# Side-chain preferences of a nanobody modelled against a Hymenobacter inorganic diphosphatase

The starting design was a 121-residue nanobody that had no reliably defined position on its target, an inorganic diphosphatase from Hymenobacter. All structures and outcomes described here were computed predictions, and none was measured in a laboratory.

Target sequence: MRVSVSLSAVLLGAGLVSCGTDYADLPTFSTERKLLQVVVEMPAGTNYVQHVNPATNKLERSQQAGSDELIEFLPVPGNLGFVPGTRSPDRSPNPAGPLPTLVLAESQPAGTVLEVLPVALLTLDVNGTLQNVLLSVPARPARRILPDATDWTTLNRRYPGVRASLSLWFQHRTRETRIVGWKDEKAAEKEVRNWMK

Starting nanobody: EVQLVESGGGVVQPGRSLRLSCAASGFTLSNYRMHWVRQAPGKGLEWIGNIRHTGKTNYNPSLKSLVTISRDDSTNTLYLQMNSLRAEDTAIYYCARAGAYLFRREYLDYWGKGTLVTVSS

Residues are numbered sequentially along each chain, without an antibody numbering scheme. Each round made substitutions in the parent sequence, meaning the best binder up to that point.

## The CDR loops and the target face

Round 1 made Y107->F in CDR3, where the tyrosine had no assignable contacts. Adding it to the binder was predicted to make binding no different, and it was not kept. The placement stayed uncertain, leaving the role of the hydroxyl unknown.

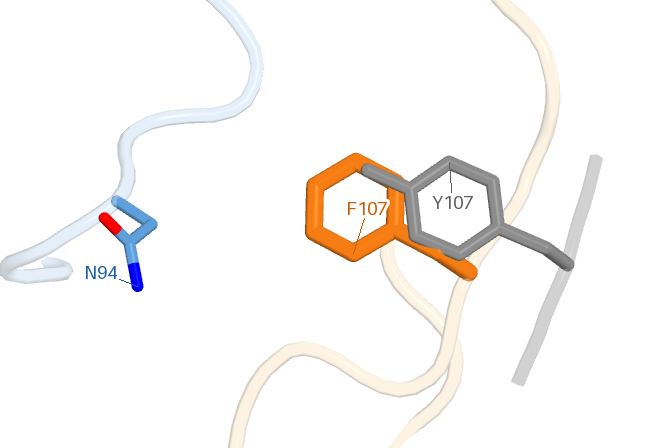
Y107->F is shown with target N94, with the old side chain in gray, the new one in orange and the target in blue. Throughout, dashed lines are the polar contacts of just the one model drawn; the text follows the consensus of the predictions, so the two can differ.

Round 2 made Y32->K in CDR1, again at a tyrosine without known partners. In this variant, the modelled hold on the target was weaker, and the parent sequence stood. No dependable binding mode emerged to explain why.

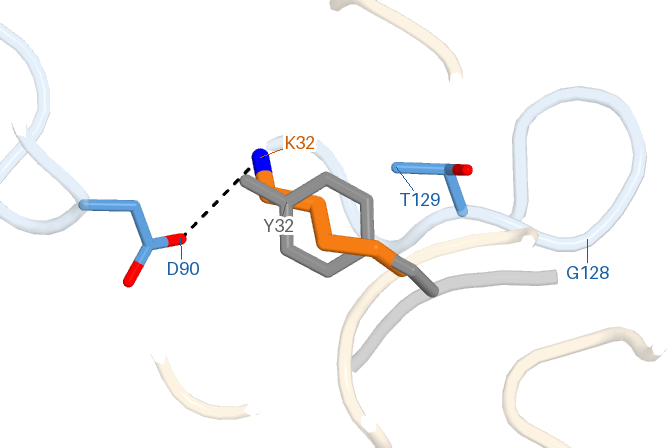
Y32->K is shown with target D90, G128 and T129.

Round 3 made E106->P at a CDR3 glutamate whose contacts were likewise undefined. With this substitution made, binding was expected to be better, and it was carried forward. The nanobody now took up a defined position, with P106 against target V126. Proline may have restrained the loop while offering valine a nonpolar partner.

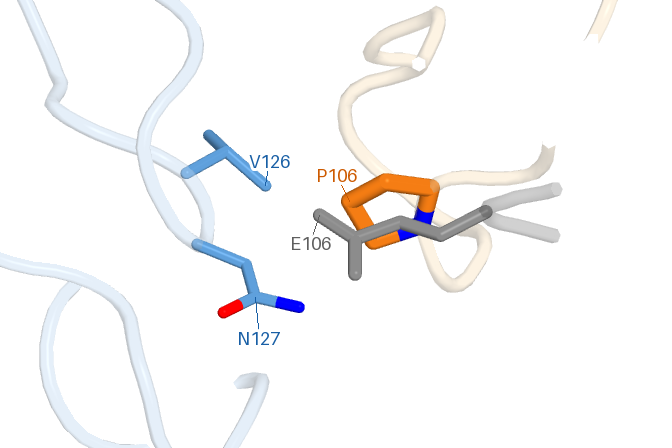
E106->P is shown with target V126 and N127.

Round 4 made R52->Q in CDR2. The arginine had hydrogen-bonded to target N127, rested on target G128 and formed a salt bridge with target E176. Bearing glutamine, the binder was predicted to bind with about the same strength, and arginine was retained. Q52 kept only the glycine contact, while binder F103 gained packing against target I71, which may have offset the lost polar interactions.

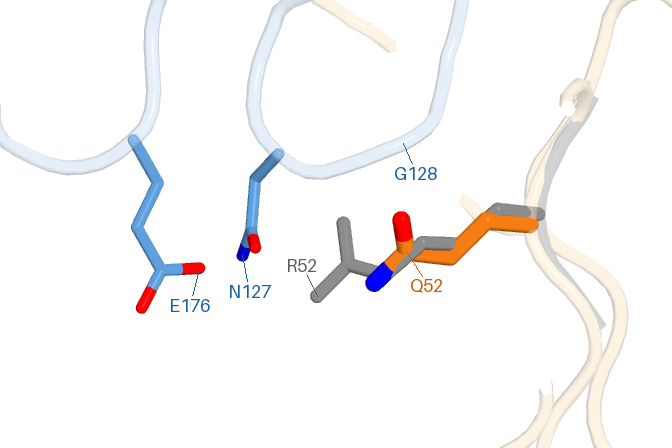
R52->Q is shown with target N127, G128 and E176.

## CDR3 across the target's strands and helix

Round 5 made F103->M/R104->L. F103 had lain against target M42, H51, L80 and R173, with a backbone hydrogen bond to the last, and R104 had also touched target H51. The resulting complex was predicted to be far looser than that of the parent sequence, and the pair was discarded. The binder could no longer be placed reliably. Losing an aromatic anchor was a plausible cause, but the substitutions were not separated.

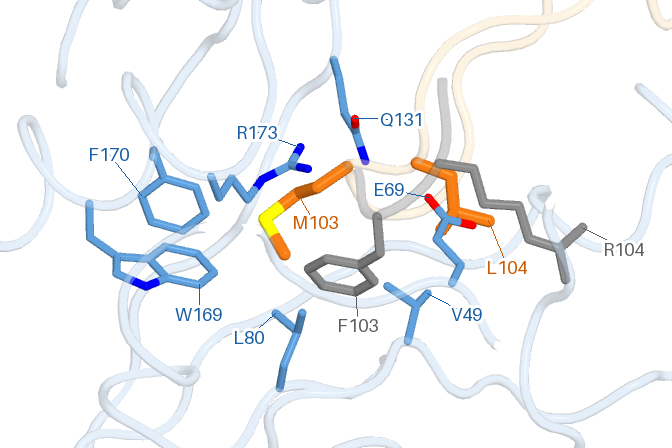
F103->M/R104->L is shown with target residues including V49, L80, W169 and R173.

Round 6 made L102->Y at a leucine that had nestled against target V133 and F170. Adding tyrosine was expected to make binding weaker, so leucine stayed. The binding mode again became uncertain, suggesting that this hydrophobic site poorly accommodated a larger ring with a polar tip.

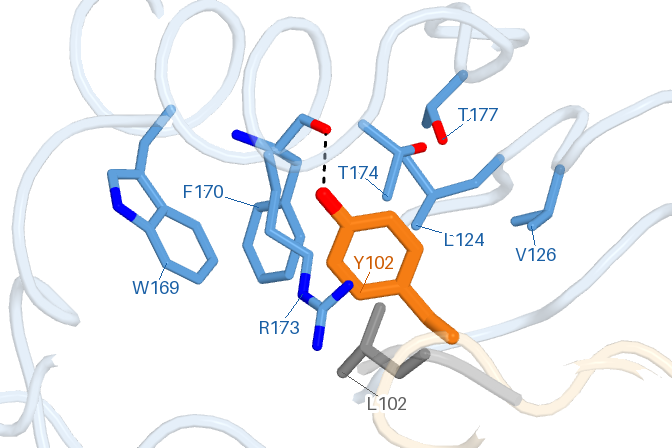
L102->Y is shown with target residues including L124, V126, W169 and F170.

Round 7 made A98->Q, where alanine had formed a backbone hydrogen bond to target T129. In this variant, the computed hold on the target was stronger, and it became the parent sequence. Q98 kept that bond and added hydrogen bonds to the backbone and side chain of target N127. Binder R52 gave up its own bonds to that asparagine, and binder R97 lost a salt bridge with target D90. The longer amide side chain appeared to take over as partner to the turn between the target's strands.

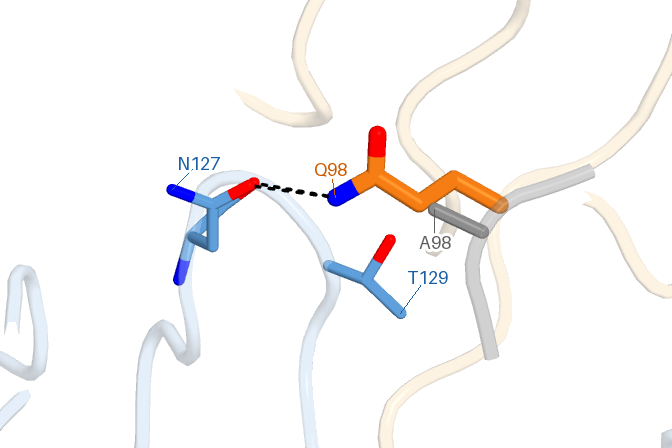
A98->Q is shown with target N127 and T129.

Round 8 made R104->F at an arginine that had only grazed target H51, E69 and P95. With phenylalanine there, binding was predicted to be far poorer, and the variant was dropped. It had no settled position on the target. The arginine's light contacts did not explain so large an effect, although its charge near target E69 may have mattered.

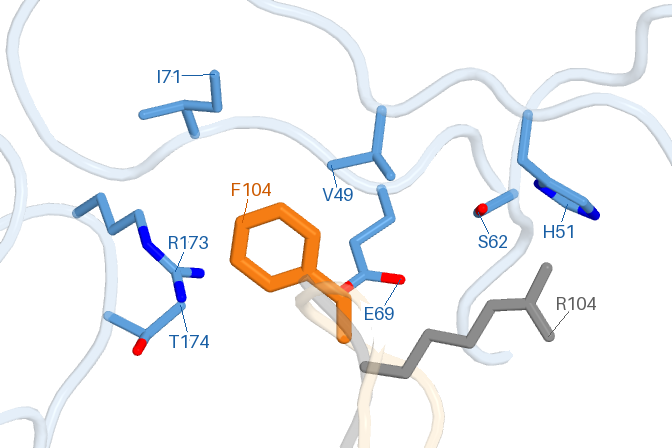
R104->F is shown with target residues including H51, S62, E69 and I71.

Round 9 made A100->F, where alanine had sat against target T129. Bearing this substitution, the binder was modelled as binding less strongly, and alanine remained. F100 met target V126 instead, and binder H53 lost its packing on target T129. The bulky ring probably disturbed a close fit along the strand.

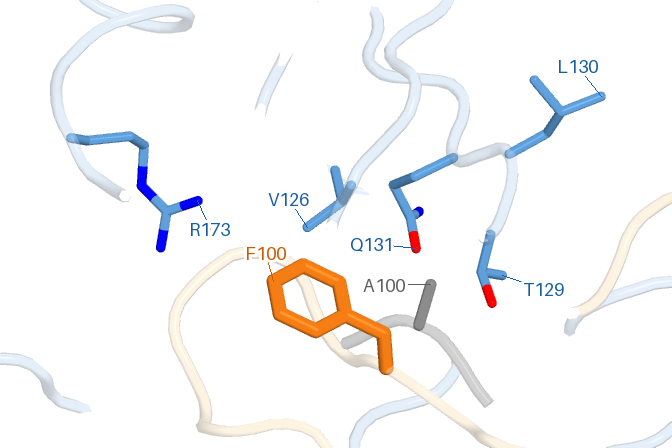
A100->F is shown with target residues including V126, T129 and Q131.

## Around the target's N127–G128 turn

Round 10 made N31->L in CDR1. The asparagine had both packed against target L130 and shared a main-chain hydrogen bond with it. The variant complex was predicted to be looser, and the parent sequence was kept. L31 preserved the bond but lost the packing, suggesting that shape mattered more here than hydrophobicity.

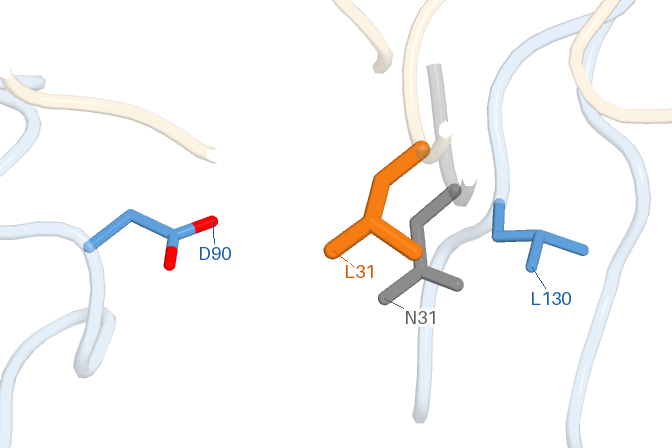
N31->L is shown with target D90 and L130.

Round 11 made Y32->F/R33->A. Y32 had touched target D90 and T129, hydrogen-bonding to the aspartate. R33 had hydrogen-bonded to target N127, lain against target G128 and made backbone bonds to target G128 and T129. Adding the pair was predicted to make binding tighter, and both were carried forward.

F32 kept only the threonine contact, while A33 kept the backbone bonds and packing but released target N127. Binder Q98 also lost its bond to that asparagine's side chain, and binder H53 its contact with target T129. These losses did not explain the gain, and neither substitution could be credited alone. Trimming polar groups may have eased the main-chain pairing.

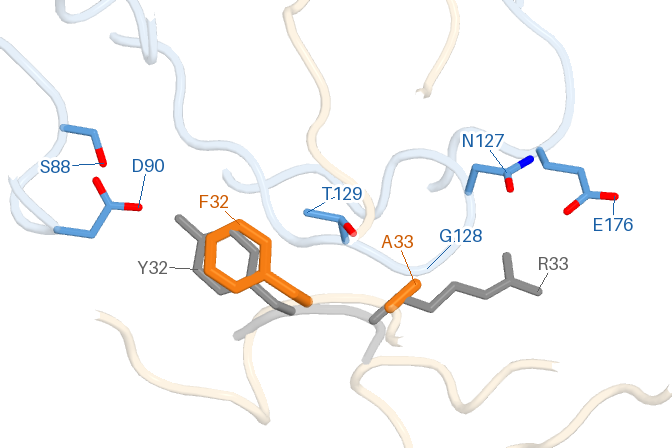
Y32->F/R33->A is shown with target residues including D90, N127, G128 and T129.

Round 12 made P106->L at the proline, which by then rested on target N127. In this variant, the predicted hold was weaker, so proline stayed. L106 merely brushed the asparagine, and binder L102 lost contact with target V133. Since proline outperformed both glutamate and leucine, its constraint on the loop probably mattered more than its nonpolar character.

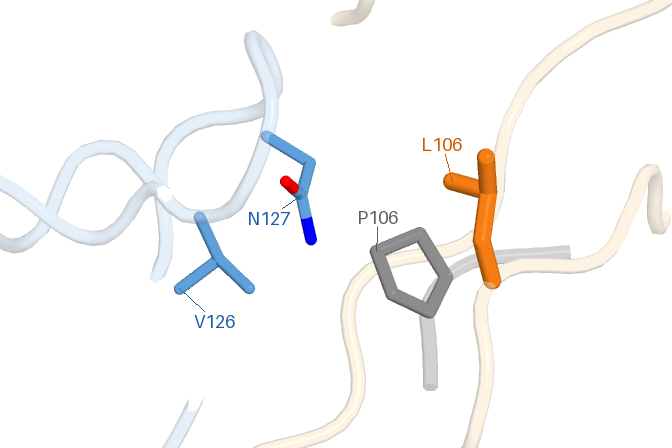
P106->L is shown with target V126 and N127.

## The flanks and the hydrophobic patch

Round 13 made Y101->S in CDR3, where tyrosine had made only glancing contact with target E41, H51, Q131 and R173. With serine in place, binding was expected to be better, and the substitution joined the parent sequence. S101 lightly touched target V126 and T174. Removing a large, poorly engaged ring may have helped the neighbouring residues settle.

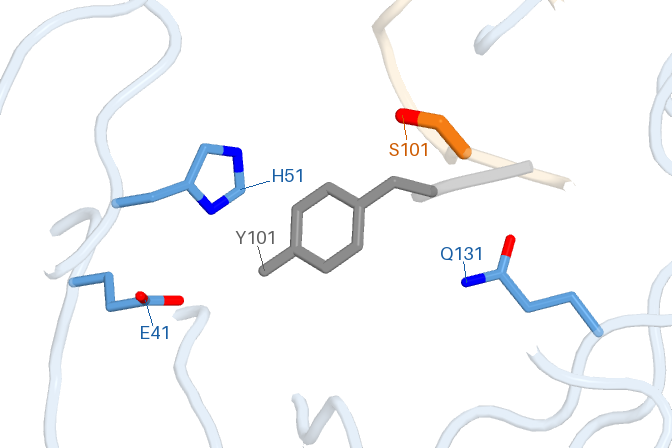
Y101->S is shown with target E41, H51 and Q131.

Round 14 made N31->L/T54->K. N31 had retained its packing and main-chain bond with target L130, while T54 in CDR2 had skimmed target D125. Bearing both substitutions, the binder was predicted to bind less strongly, and neither was kept. L31 again held only the bond, and K54 brought a positive charge close to target R178. Repulsion may have contributed, but the leucine had already been unfavourable alone.

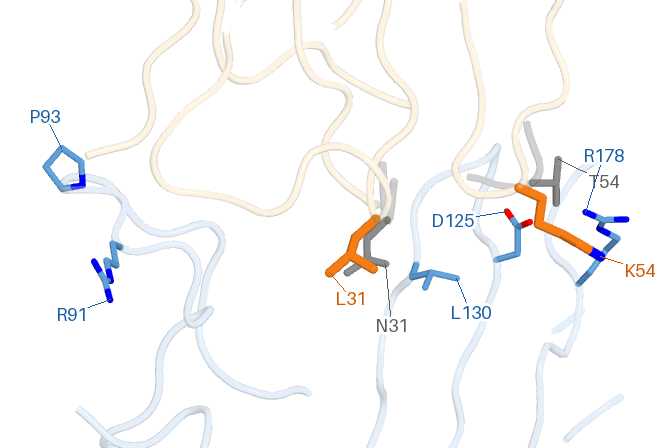
N31->L/T54->K is shown with target residues including D125, L130 and R178.

Round 15 made N58->D at a CDR2 position with no persistent target contact. The complex was computed to be essentially no different from that of the parent sequence, which was retained. D58 found no steady partner either, consistent with a position outside the interface, although binder R52 now lay near the similarly charged target R178.

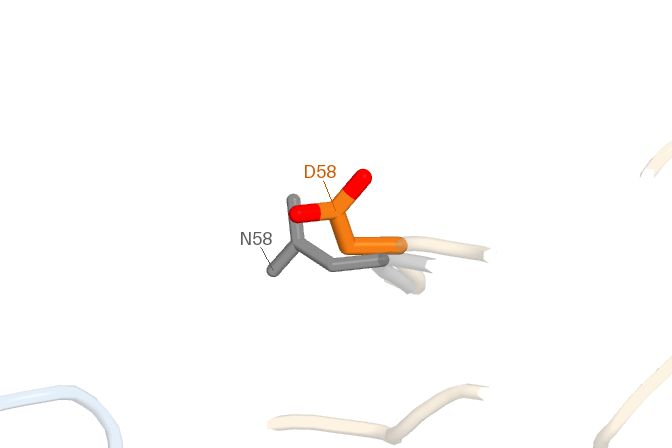
N58->D is shown, with no target residue close enough to be drawn.

Round 16 made L102->D/D109->V in CDR3. L102 had packed against target V133 and F170, whereas D109 had no lasting contact. Adding the pair was predicted to make binding far weaker, and it was rejected. The nanobody lost its defined placement. A charge in the hydrophobic site was the likelier cause, though an effect of V109 could not be excluded.

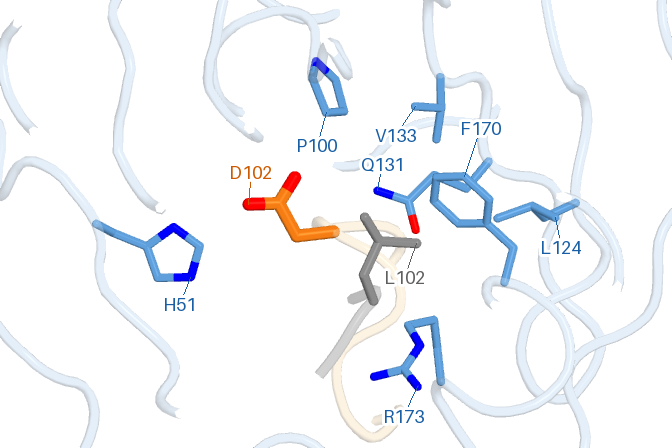
L102->D is shown with the variant laid onto the earlier design's pose, among target residues including L124, V133 and F170.

Round 17 made G99->A at a CDR3 glycine that had not consistently touched the target. In this variant, the modelled hold was about unchanged, and glycine stayed. A99 just reached target T129, and binder V2 gained contact with target S92. The methyl group seemed to be tolerated without adding much.

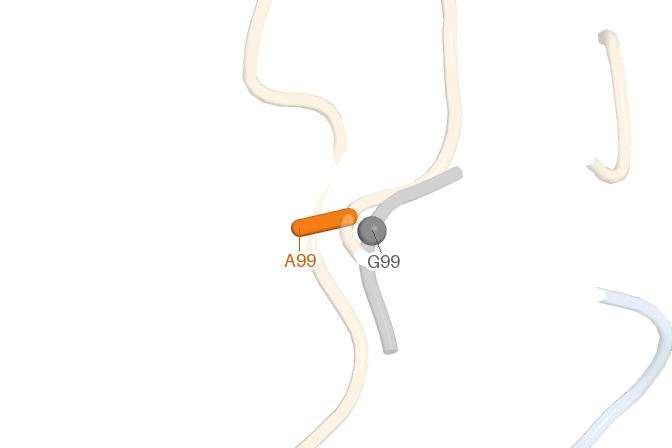
G99->A is shown, with no target residue near enough to be drawn.

## The interface as a whole

The best design was that of round 13, carrying Y32->F/R33->A/A98->Q/Y101->S/E106->P. It was predicted to bind far better than the starting design, although confidence in its interface was only moderate.

Final nanobody: EVQLVESGGGVVQPGRSLRLSCAASGFTLSNFAMHWVRQAPGKGLEWIGNIRHTGKTNYNPSLKSLVTISRDDSTNTLYLQMNSLRAEDTAIYYCARQGASLFRRPYLDYWGKGTLVTVSS

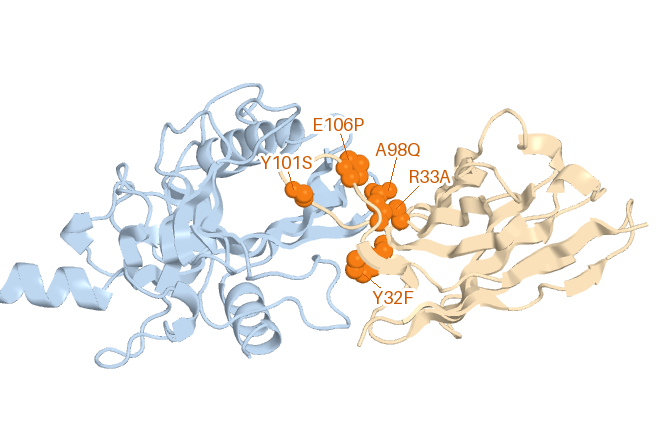
The whole final complex is shown with the target in pale blue, the binder in pale orange and the side chains that differ from the start as orange spheres.

The predictions favoured a binder that paired its backbone with the target's strand and turn. Binder N31 bonded in this way to target L130, and binder A33 and H53 to target G128. Binder Q98 supplied an amide for target N127, while binder H53 hydrogen-bonded to target D125. Binder F32, favoured together with the small A33, lay against target T129. The salt bridge from binder R52 to target E176 persisted but appeared dispensable.

They also favoured hydrophobic anchors in CDR3: an aliphatic L102 against target V133 and F170, and an aromatic F103 among target M42, V49, I71, L80, W169 and R173. Around these, the preferred binder had small side chains at 100 and 101, arginine at 104 and proline at 106. The choices to avoid, as modelled, were leucine at 31 or 106, lysine at 32, aromatic bulk at 100 to 102 and phenylalanine at 104. Lysine at 54, aspartate at 102, methionine at 103 and leucine at 104 were also suspect, though each was tested only as part of a pair.